# Shaping a nanobody against a bacterial carrier domain

The surface this nanobody covered was a patchwork of helices and loops, with hydrophobic side chains lying among small polar residues, exposed backbone and positive charges. It belonged to a carrier domain-containing protein from Pseudomonadota. Nothing was tested at the bench: all structures and effects on binding were a model's predictions.

Target sequence: MKTETMLIQILESVIGVKKVTGDTRFLDIGGNSLNLVEVLKQIKAKTGVAPSPRLFFDKTRSTVAALSAEIDTLREMSSAAAPVAG

Starting nanobody: QVQLQESGGGLVQSGGSLRLSCAASRNISILVLMGWYRQAPGNQRELVASILDDSITFYVDSVKGRFTISRDIAENTVYLQMNSLNPEDTAVYYCKGIEWRLYNLYEYWGKGTQVTVSS

A model of the two together, with the target as the first chain:
Amino acid sequence: MKTETMLIQILESVIGVKKVTGDTRFLDIGGNSLNLVEVLKQIKAKTGVAPSPRLFFDKTRSTVAALSAEIDTLREMSSAAAPVAG
Amino acid sequence: QVQLQESGGGLVQSGGSLRLSCAASRNISILVLMGWYRQAPGNQRELVASILDDSITFYVDSVKGRFTISRDIAENTVYLQMNSLNPEDTAVYYCKGIEWRLYNLYEYWGKGTQVTVSS
């Protein structure tokens, strides 16, 4: 599953909204510190990583597309480090 | 590991005020998201207020305008100022902290402090 599609599904489920797209910002659809905890837990459960909570409130980096790119970056960094060190 | 310890609970008359404190055993700047939860007898534990770092706060509707969450990094403590208390605010209040580290979230809970509001 594409990370952006996964994040859209999480946001629609947790926040209870529809029509979330890559350009949607977390705060613009009712994101807050109350529902952020559950969003982060679901991201962690599905991807193995959690992006910084602060990014969800950033004016330019809190879009679904931007958060998805950060998740992808964190997954790549986590994957690249573990097997080689073993 | 972070240990959280609440204080400031007690018995207060309706209309009164209390200030809850939650002291952390380590620098609370590592706890990016902190909050206060409460649990009344027979109910599930529910979020009351949360704060991200020092500035982004959220409150459930039942406490808006009456409760204020704040954080003091120098004192290593998060506070809940509770004004205009009524009997429906009676509950055990718990502090929660969330550390974000190495792409992971770690949750820490206090042991709770009793708040009792009499008529």

Residues are numbered sequentially along each chain, not by an antibody scheme. At the start, the binder's CDR2 loop lay against target Asn32, Ser33, Arg54 and Phe57. CDR3 covered the target loop from Val49 to Ser52 and nearby helices, while CDR1 and the framework added smaller contacts.

## Leu33→Ile/Phe58→Asn

The first variant, Leu33→Ile/Phe58→Asn, was predicted to strengthen binding greatly. In CDR1, Leu33 had only grazed the target, whereas isoleucine settled against target Val37 and Pro53. In CDR2, Phe58 had rested on target Asn32 and Phe57. Asparagine kept the first contact, traded the second for target Leu34, and hydrogen-bonded to both the side chain and backbone of target Ser33. This comparison could not divide the credit, and both substitutions were carried forward.

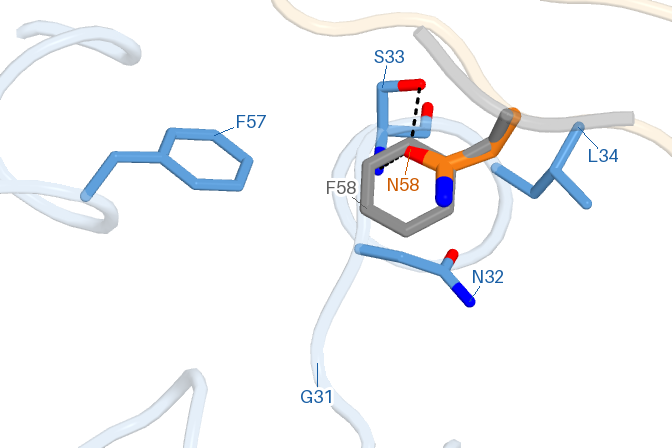
Phe58→Asn, with the old side chain gray, the new one orange, and target Gly31, Asn32, Ser33, Leu34 and Phe57 blue. These views use one predicted model apiece and draw its polar contacts as dashes; the text follows the consensus of the predictions, so the two can differ.

## Ser50→Glu/Asn104→Asp

Ser50→Glu/Asn104→Asp was predicted to be strongly deleterious and was dropped. Like serine, the glutamate hydrogen-bonded to target Ser33, and the aspartate turned a hydrogen bond with target Lys44 into a salt bridge. However, the nanobody shifted: its Ile33 left target Val37 and Pro53, and its Leu47 left target Leu34. The long, charged glutamate may have been hard to accommodate, though either substitution could have been responsible.

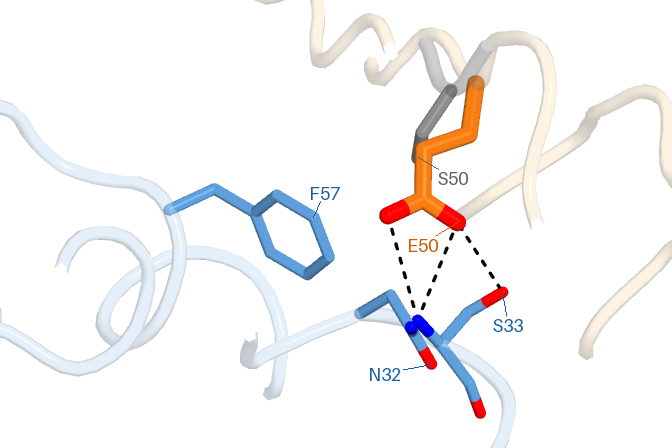
Ser50→Glu near target Asn32, Ser33 and Phe57, with the old binder laid onto the new pose.

## Thr57→Leu

The prediction for Thr57→Leu was neutral. Both side chains at this CDR2 position only brushed target Ser33, so the added hydrophobic bulk apparently had little to engage. Threonine stayed.

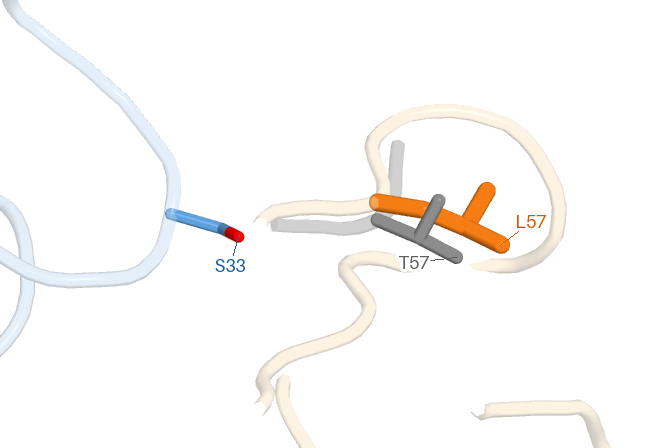
Thr57→Leu beside target Ser33.

## Ser50→Gly/Tyr59→Gly

Together, Ser50→Gly/Tyr59→Gly were predicted to weaken binding sharply. Binder Ser50 had hydrogen-bonded to target Ser33 and leaned on target Leu34, but glycine kept only a faint touch on Ser33. Binder position 59 lost its marginal contact, and neighbouring Asn58 lost its bond to the target backbone. Glycines may also have loosened this stretch of chain. Neither was kept.

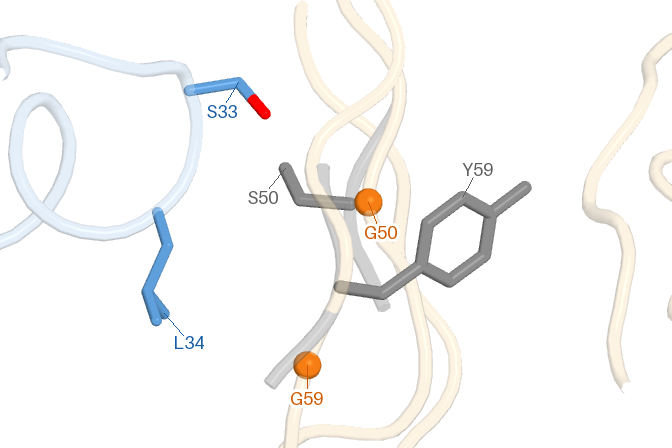
Ser50→Gly/Tyr59→Gly with target Ser33 and Leu34.

## Ser50→Asn

On its own, Ser50→Asn was predicted to be beneficial, and it entered the best design so far. Asparagine did much the same job as serine, bonding to the side chain and backbone of target Ser33 and touching target Leu34. The contacts therefore did not explain the gain. Perhaps an uncharged amide, longer than serine but shorter than glutamate, made those bonds with better geometry.

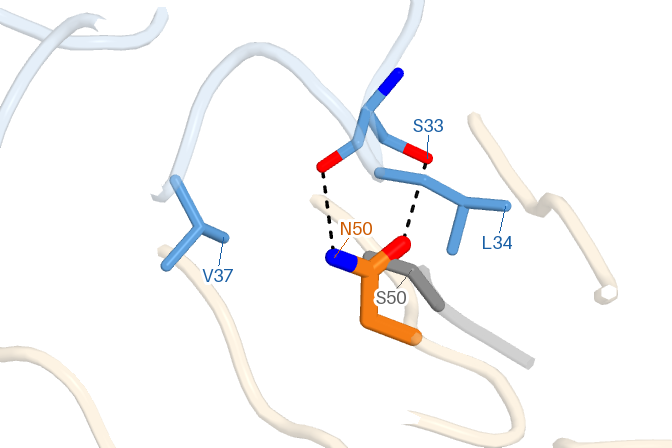
Ser50→Asn with target Ser33, Leu34 and Val37.

## Ile98→Thr

Ile98→Thr, in CDR3, left predicted binding about the same. Isoleucine had rested against target Val37, while the smaller, more polar threonine made no lasting contact. That hydrophobic contact seemed dispensable, or was offset as binder Asn104 met target Val49. The design retained isoleucine.

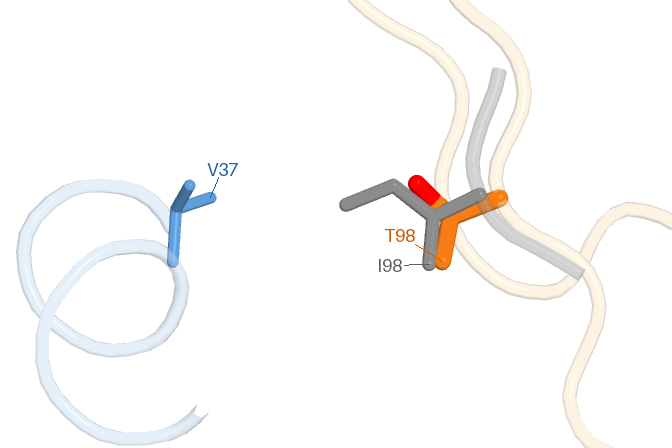
Ile98→Thr next to target Val37.

## Leu105→Pro

Binding was predicted to be much weaker with Leu105→Pro, which was set aside. The leucine had nestled among target Leu40, Ala50 and Pro53, with its backbone hydrogen-bonded to target Lys44. Proline held none of these contacts. Its short ring restricts the backbone and cannot reach as far as leucine, so the cost probably involved both CDR3 shape and hydrophobic packing.

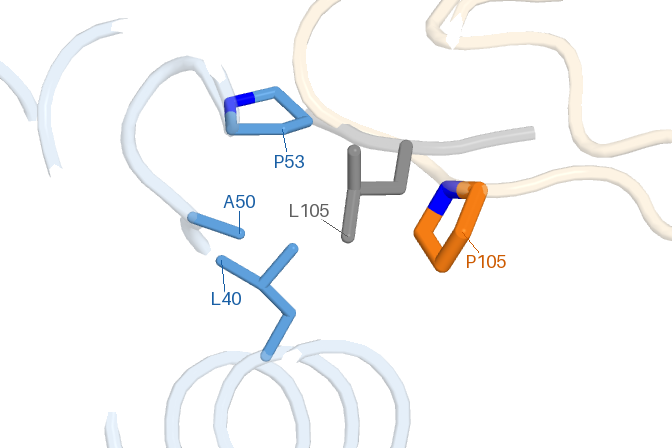
Leu105→Pro with target Leu40, Ala50 and Pro53.

## Leu52→Trp/Asn104→Ala

The variant Leu52→Trp/Asn104→Ala was predicted to be highly deleterious and went no further. Binder Leu52 had sat against target Pro53 and Phe57, and binder Asn104 had hydrogen-bonded to target Lys44 and the backbone of target Gly48. The variant could not be placed reliably, leaving its contacts unknown. Crowding by tryptophan and the loss of asparagine's bonds were both plausible causes.

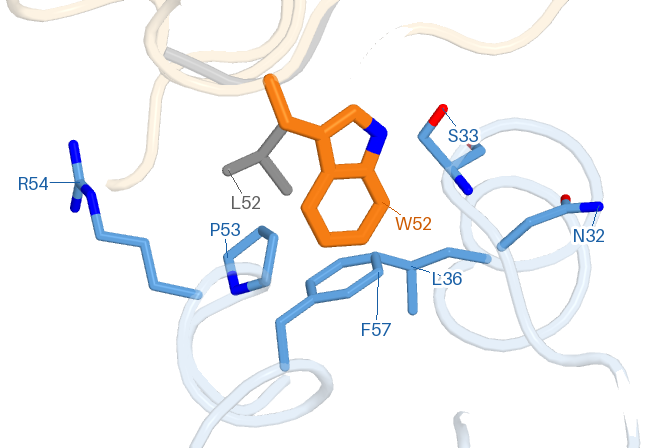
Leu52→Trp laid onto the earlier design's pose, with target Asn32, Ser33, Leu36, Pro53, Arg54 and Phe57.

## Asn58→Phe

Restoring the original residue with Asn58→Phe was predicted to weaken binding greatly. The ring still touched target Asn32 and Leu34, but it could not replace the amide's hydrogen bonds to target Ser33. This variant isolated binder position 58 and suggested that polar bonding mattered more there than covering surface. Asparagine remained.

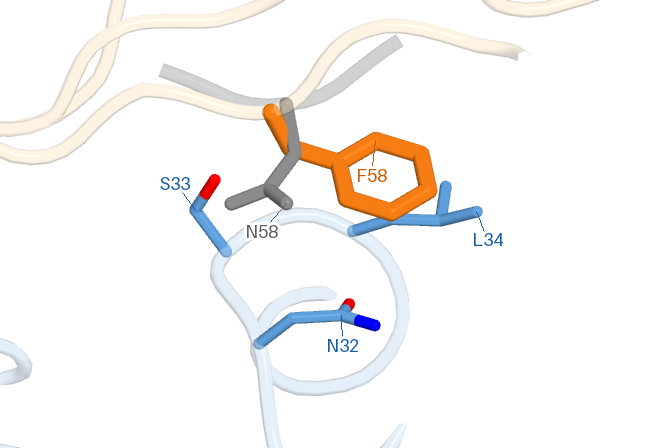
Asn58→Phe with target Asn32, Ser33 and Leu34.

## Tyr59→Phe

Tyr59→Phe was predicted to be neutral and was not adopted. With or without its hydroxyl, the ring only skimmed target Leu34, consistent with a position at the edge of the interface.

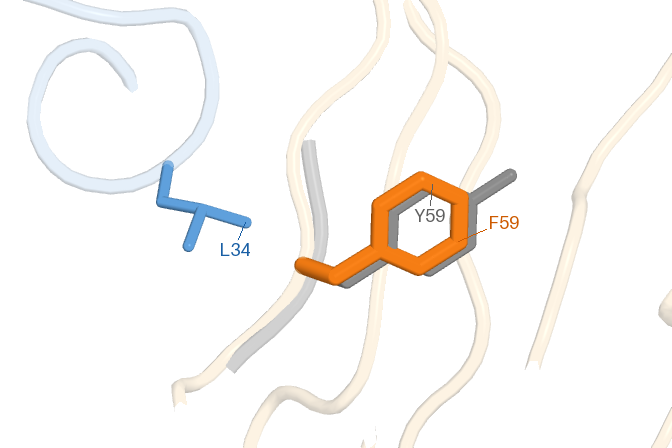
Tyr59→Phe beside target Leu34.

## Ile33→Pro/Asp53→Pro

A large loss of binding was predicted for Ile33→Pro/Asp53→Pro. Binder Ile33 had contacted target Pro53, and binder Asp53 had formed a salt bridge with target Arg54. No dependable arrangement of the new complex emerged. Removing the charge or distorting CDR1 or CDR2 could each have contributed, and both prolines were discarded.

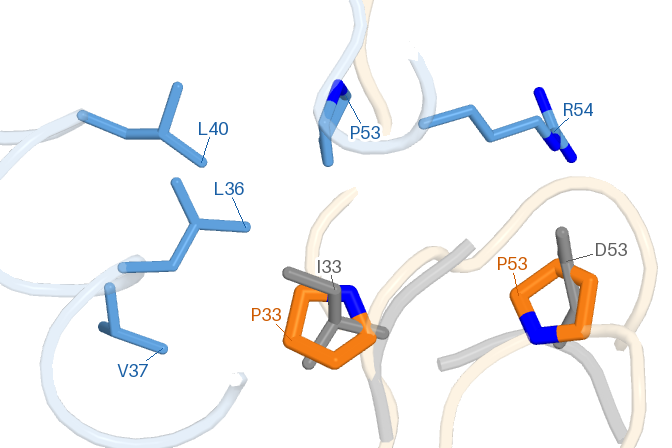
Ile33→Pro/Asp53→Pro laid onto the earlier design's pose, with target Leu36, Val37, Leu40, Pro53 and Arg54.

## Asp53→Phe/Asn104→Ile

Asp53→Phe/Asn104→Ile was predicted to be strongly deleterious. Phenylalanine still lay against target Arg54 but could not form the salt bridge. Isoleucine gave up asparagine's hydrogen bonds to target Lys44 and Gly48, and scarcely reached the latter. Hydrophobic side chains seemed poor replacements beside these positive charges, although the separate costs were unknown. The best design so far was unchanged.

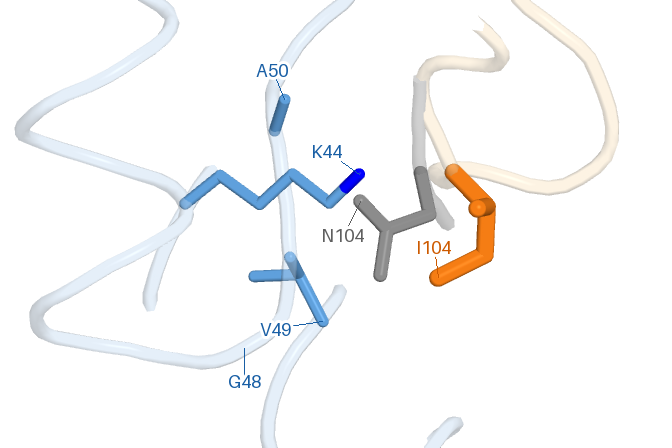
Asn104→Ile with target Lys44, Gly48, Val49 and Ala50.

## Ile33→Leu

The reversion Ile33→Leu had a neutral predicted effect. Leucine lost isoleucine's contact with target Pro53 and only grazed target Ser33 and Val37. That tolerance suggested that the first variant had owed its gain mainly to binder Asn58. Isoleucine stayed in place.

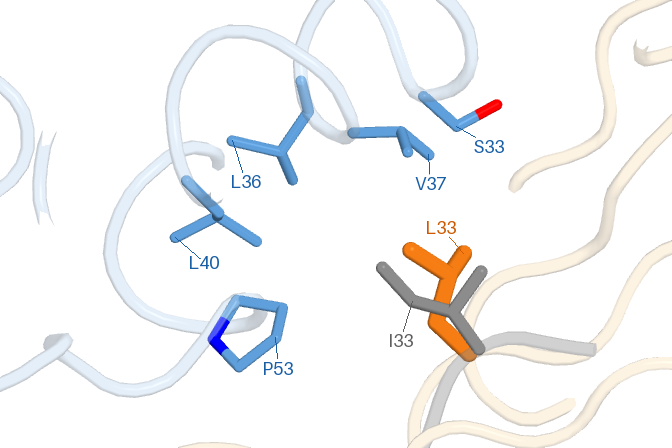
Ile33→Leu with target Ser33, Leu36, Val37, Leu40 and Pro53.

## Ile51→Lys/Tyr103→Gly

Ile51→Lys/Tyr103→Gly was predicted to strengthen binding, and the pair was carried forward. Binder position 51 had no persistent target contact before or after. Binder Tyr103 had spread across target Val49, Leu74, Met77 and Ser78. Glycine surrendered all of that packing but preserved the backbone-to-backbone hydrogen bond with target Ala50, while binder Leu52 gained contact with target Arg54.

The contacts offered no clear explanation. Glycine may have let CDR3 pair with the target backbone under less strain, but an indirect effect of the lysine was also possible.

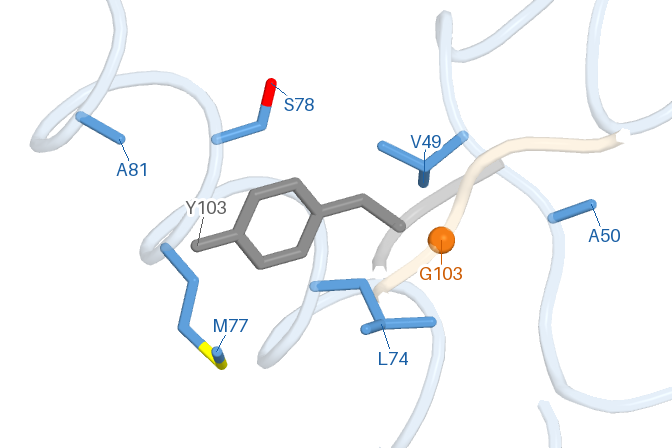
Tyr103→Gly with target Val49, Ala50, Leu74, Met77, Ser78 and Ala81.

## Gly103→Asp

Gly103→Asp was predicted to be deleterious, so glycine was retained. Aspartate kept the backbone bond to target Ala50 and added contacts with target Val49 and Leu74, while binder Leu52 lost target Arg54. Placing a charge against hydrophobic residues may have been costly. A preference for glycine's backbone freedom would also fit both this result and the replacement of tyrosine.

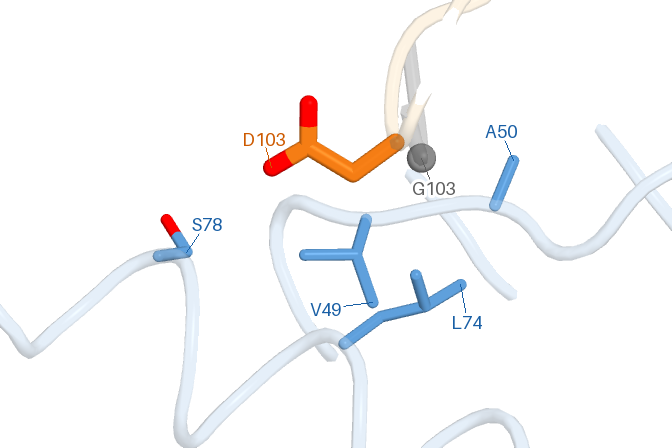
Gly103→Asp with target Val49, Ala50, Leu74 and Ser78.

## Asn58→Phe in the Lys51/Gly103 background

Repeated in this background, Asn58→Phe was predicted to weaken binding, though less severely than before. Contacts with target Asn32 and Leu34 again survived while the hydrogen bonds to target Ser33 disappeared, and binder Asn50 again lost touch with target Leu34. Asparagine was kept.

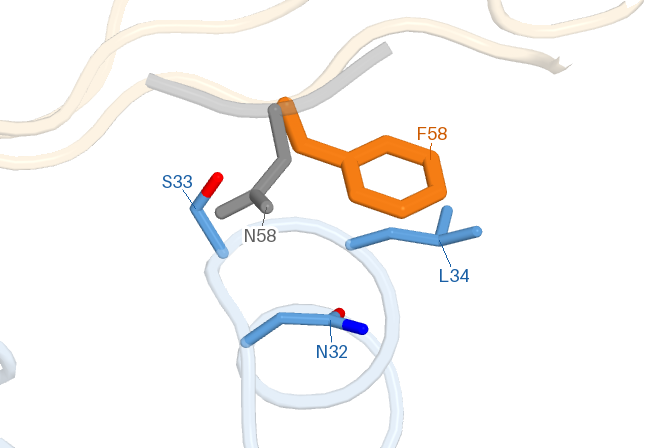
Asn58→Phe beside target Asn32, Ser33 and Leu34.

## The resulting design

The best design overall carried Leu33→Ile/Ser50→Asn/Ile51→Lys/Phe58→Asn/Tyr103→Gly. It was predicted to bind much more strongly than the starting nanobody, and its interface was modelled with confidence.

Final sequence: QVQLQESGGGLVQSGGSLRLSCAASRNISILVIMGWYRQAPGNQRELVANKLDDSITNYVDSVKGRFTISRDIAENTVYLQMNSLNPEDTAVYYCKGIEWRLGNLYEYWGKGTQVTVSS

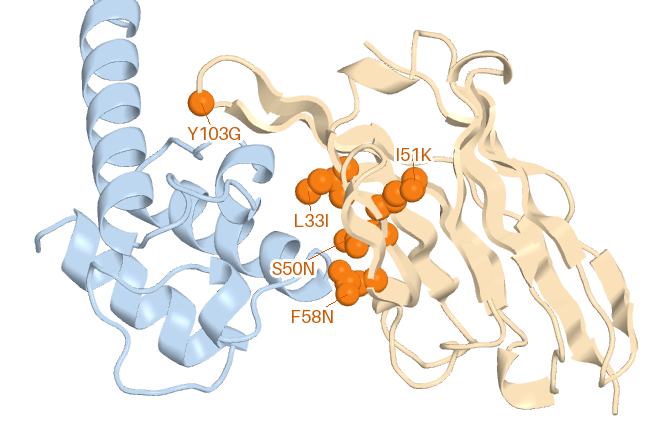
The whole final complex, with the target pale blue, the binder pale orange, and side chains that differ from the start as orange spheres.

## What this target wants from a binder

The predictions most clearly favored uncharged hydrogen-bonding partners for target Ser33, supplied by asparagines at binder positions 50 and 58. Single substitutions supported both choices.

Nearby, the favored designs kept hydrophobic side chains on hydrophobic surface: binder Leu52 on target Pro53 and Phe57, and binder Leu105 on target Leu40 and Ala50. They also paired binder Asp53 with target Arg54 and binder Asn104 with target Lys44, although binder positions 52, 53 and 104 were only ever changed in combinations. Along the target loop, binder Trp100, which was never varied, hydrogen-bonded to exposed backbone. So did the main chain at binder position 103, where glycine was preferred to aspartate. Binder positions 33, 57, 59 and 98 each tolerated a modest change without benefit.

The predictions argued against phenylalanine at binder position 58, proline at 105 and aspartate at 103. With less certainty about the individual culprit, they also disfavored glutamate or glycine at 50, tryptophan at 52, prolines at 33 and 53, and hydrophobic replacements for the polar residues facing the target's positive charges.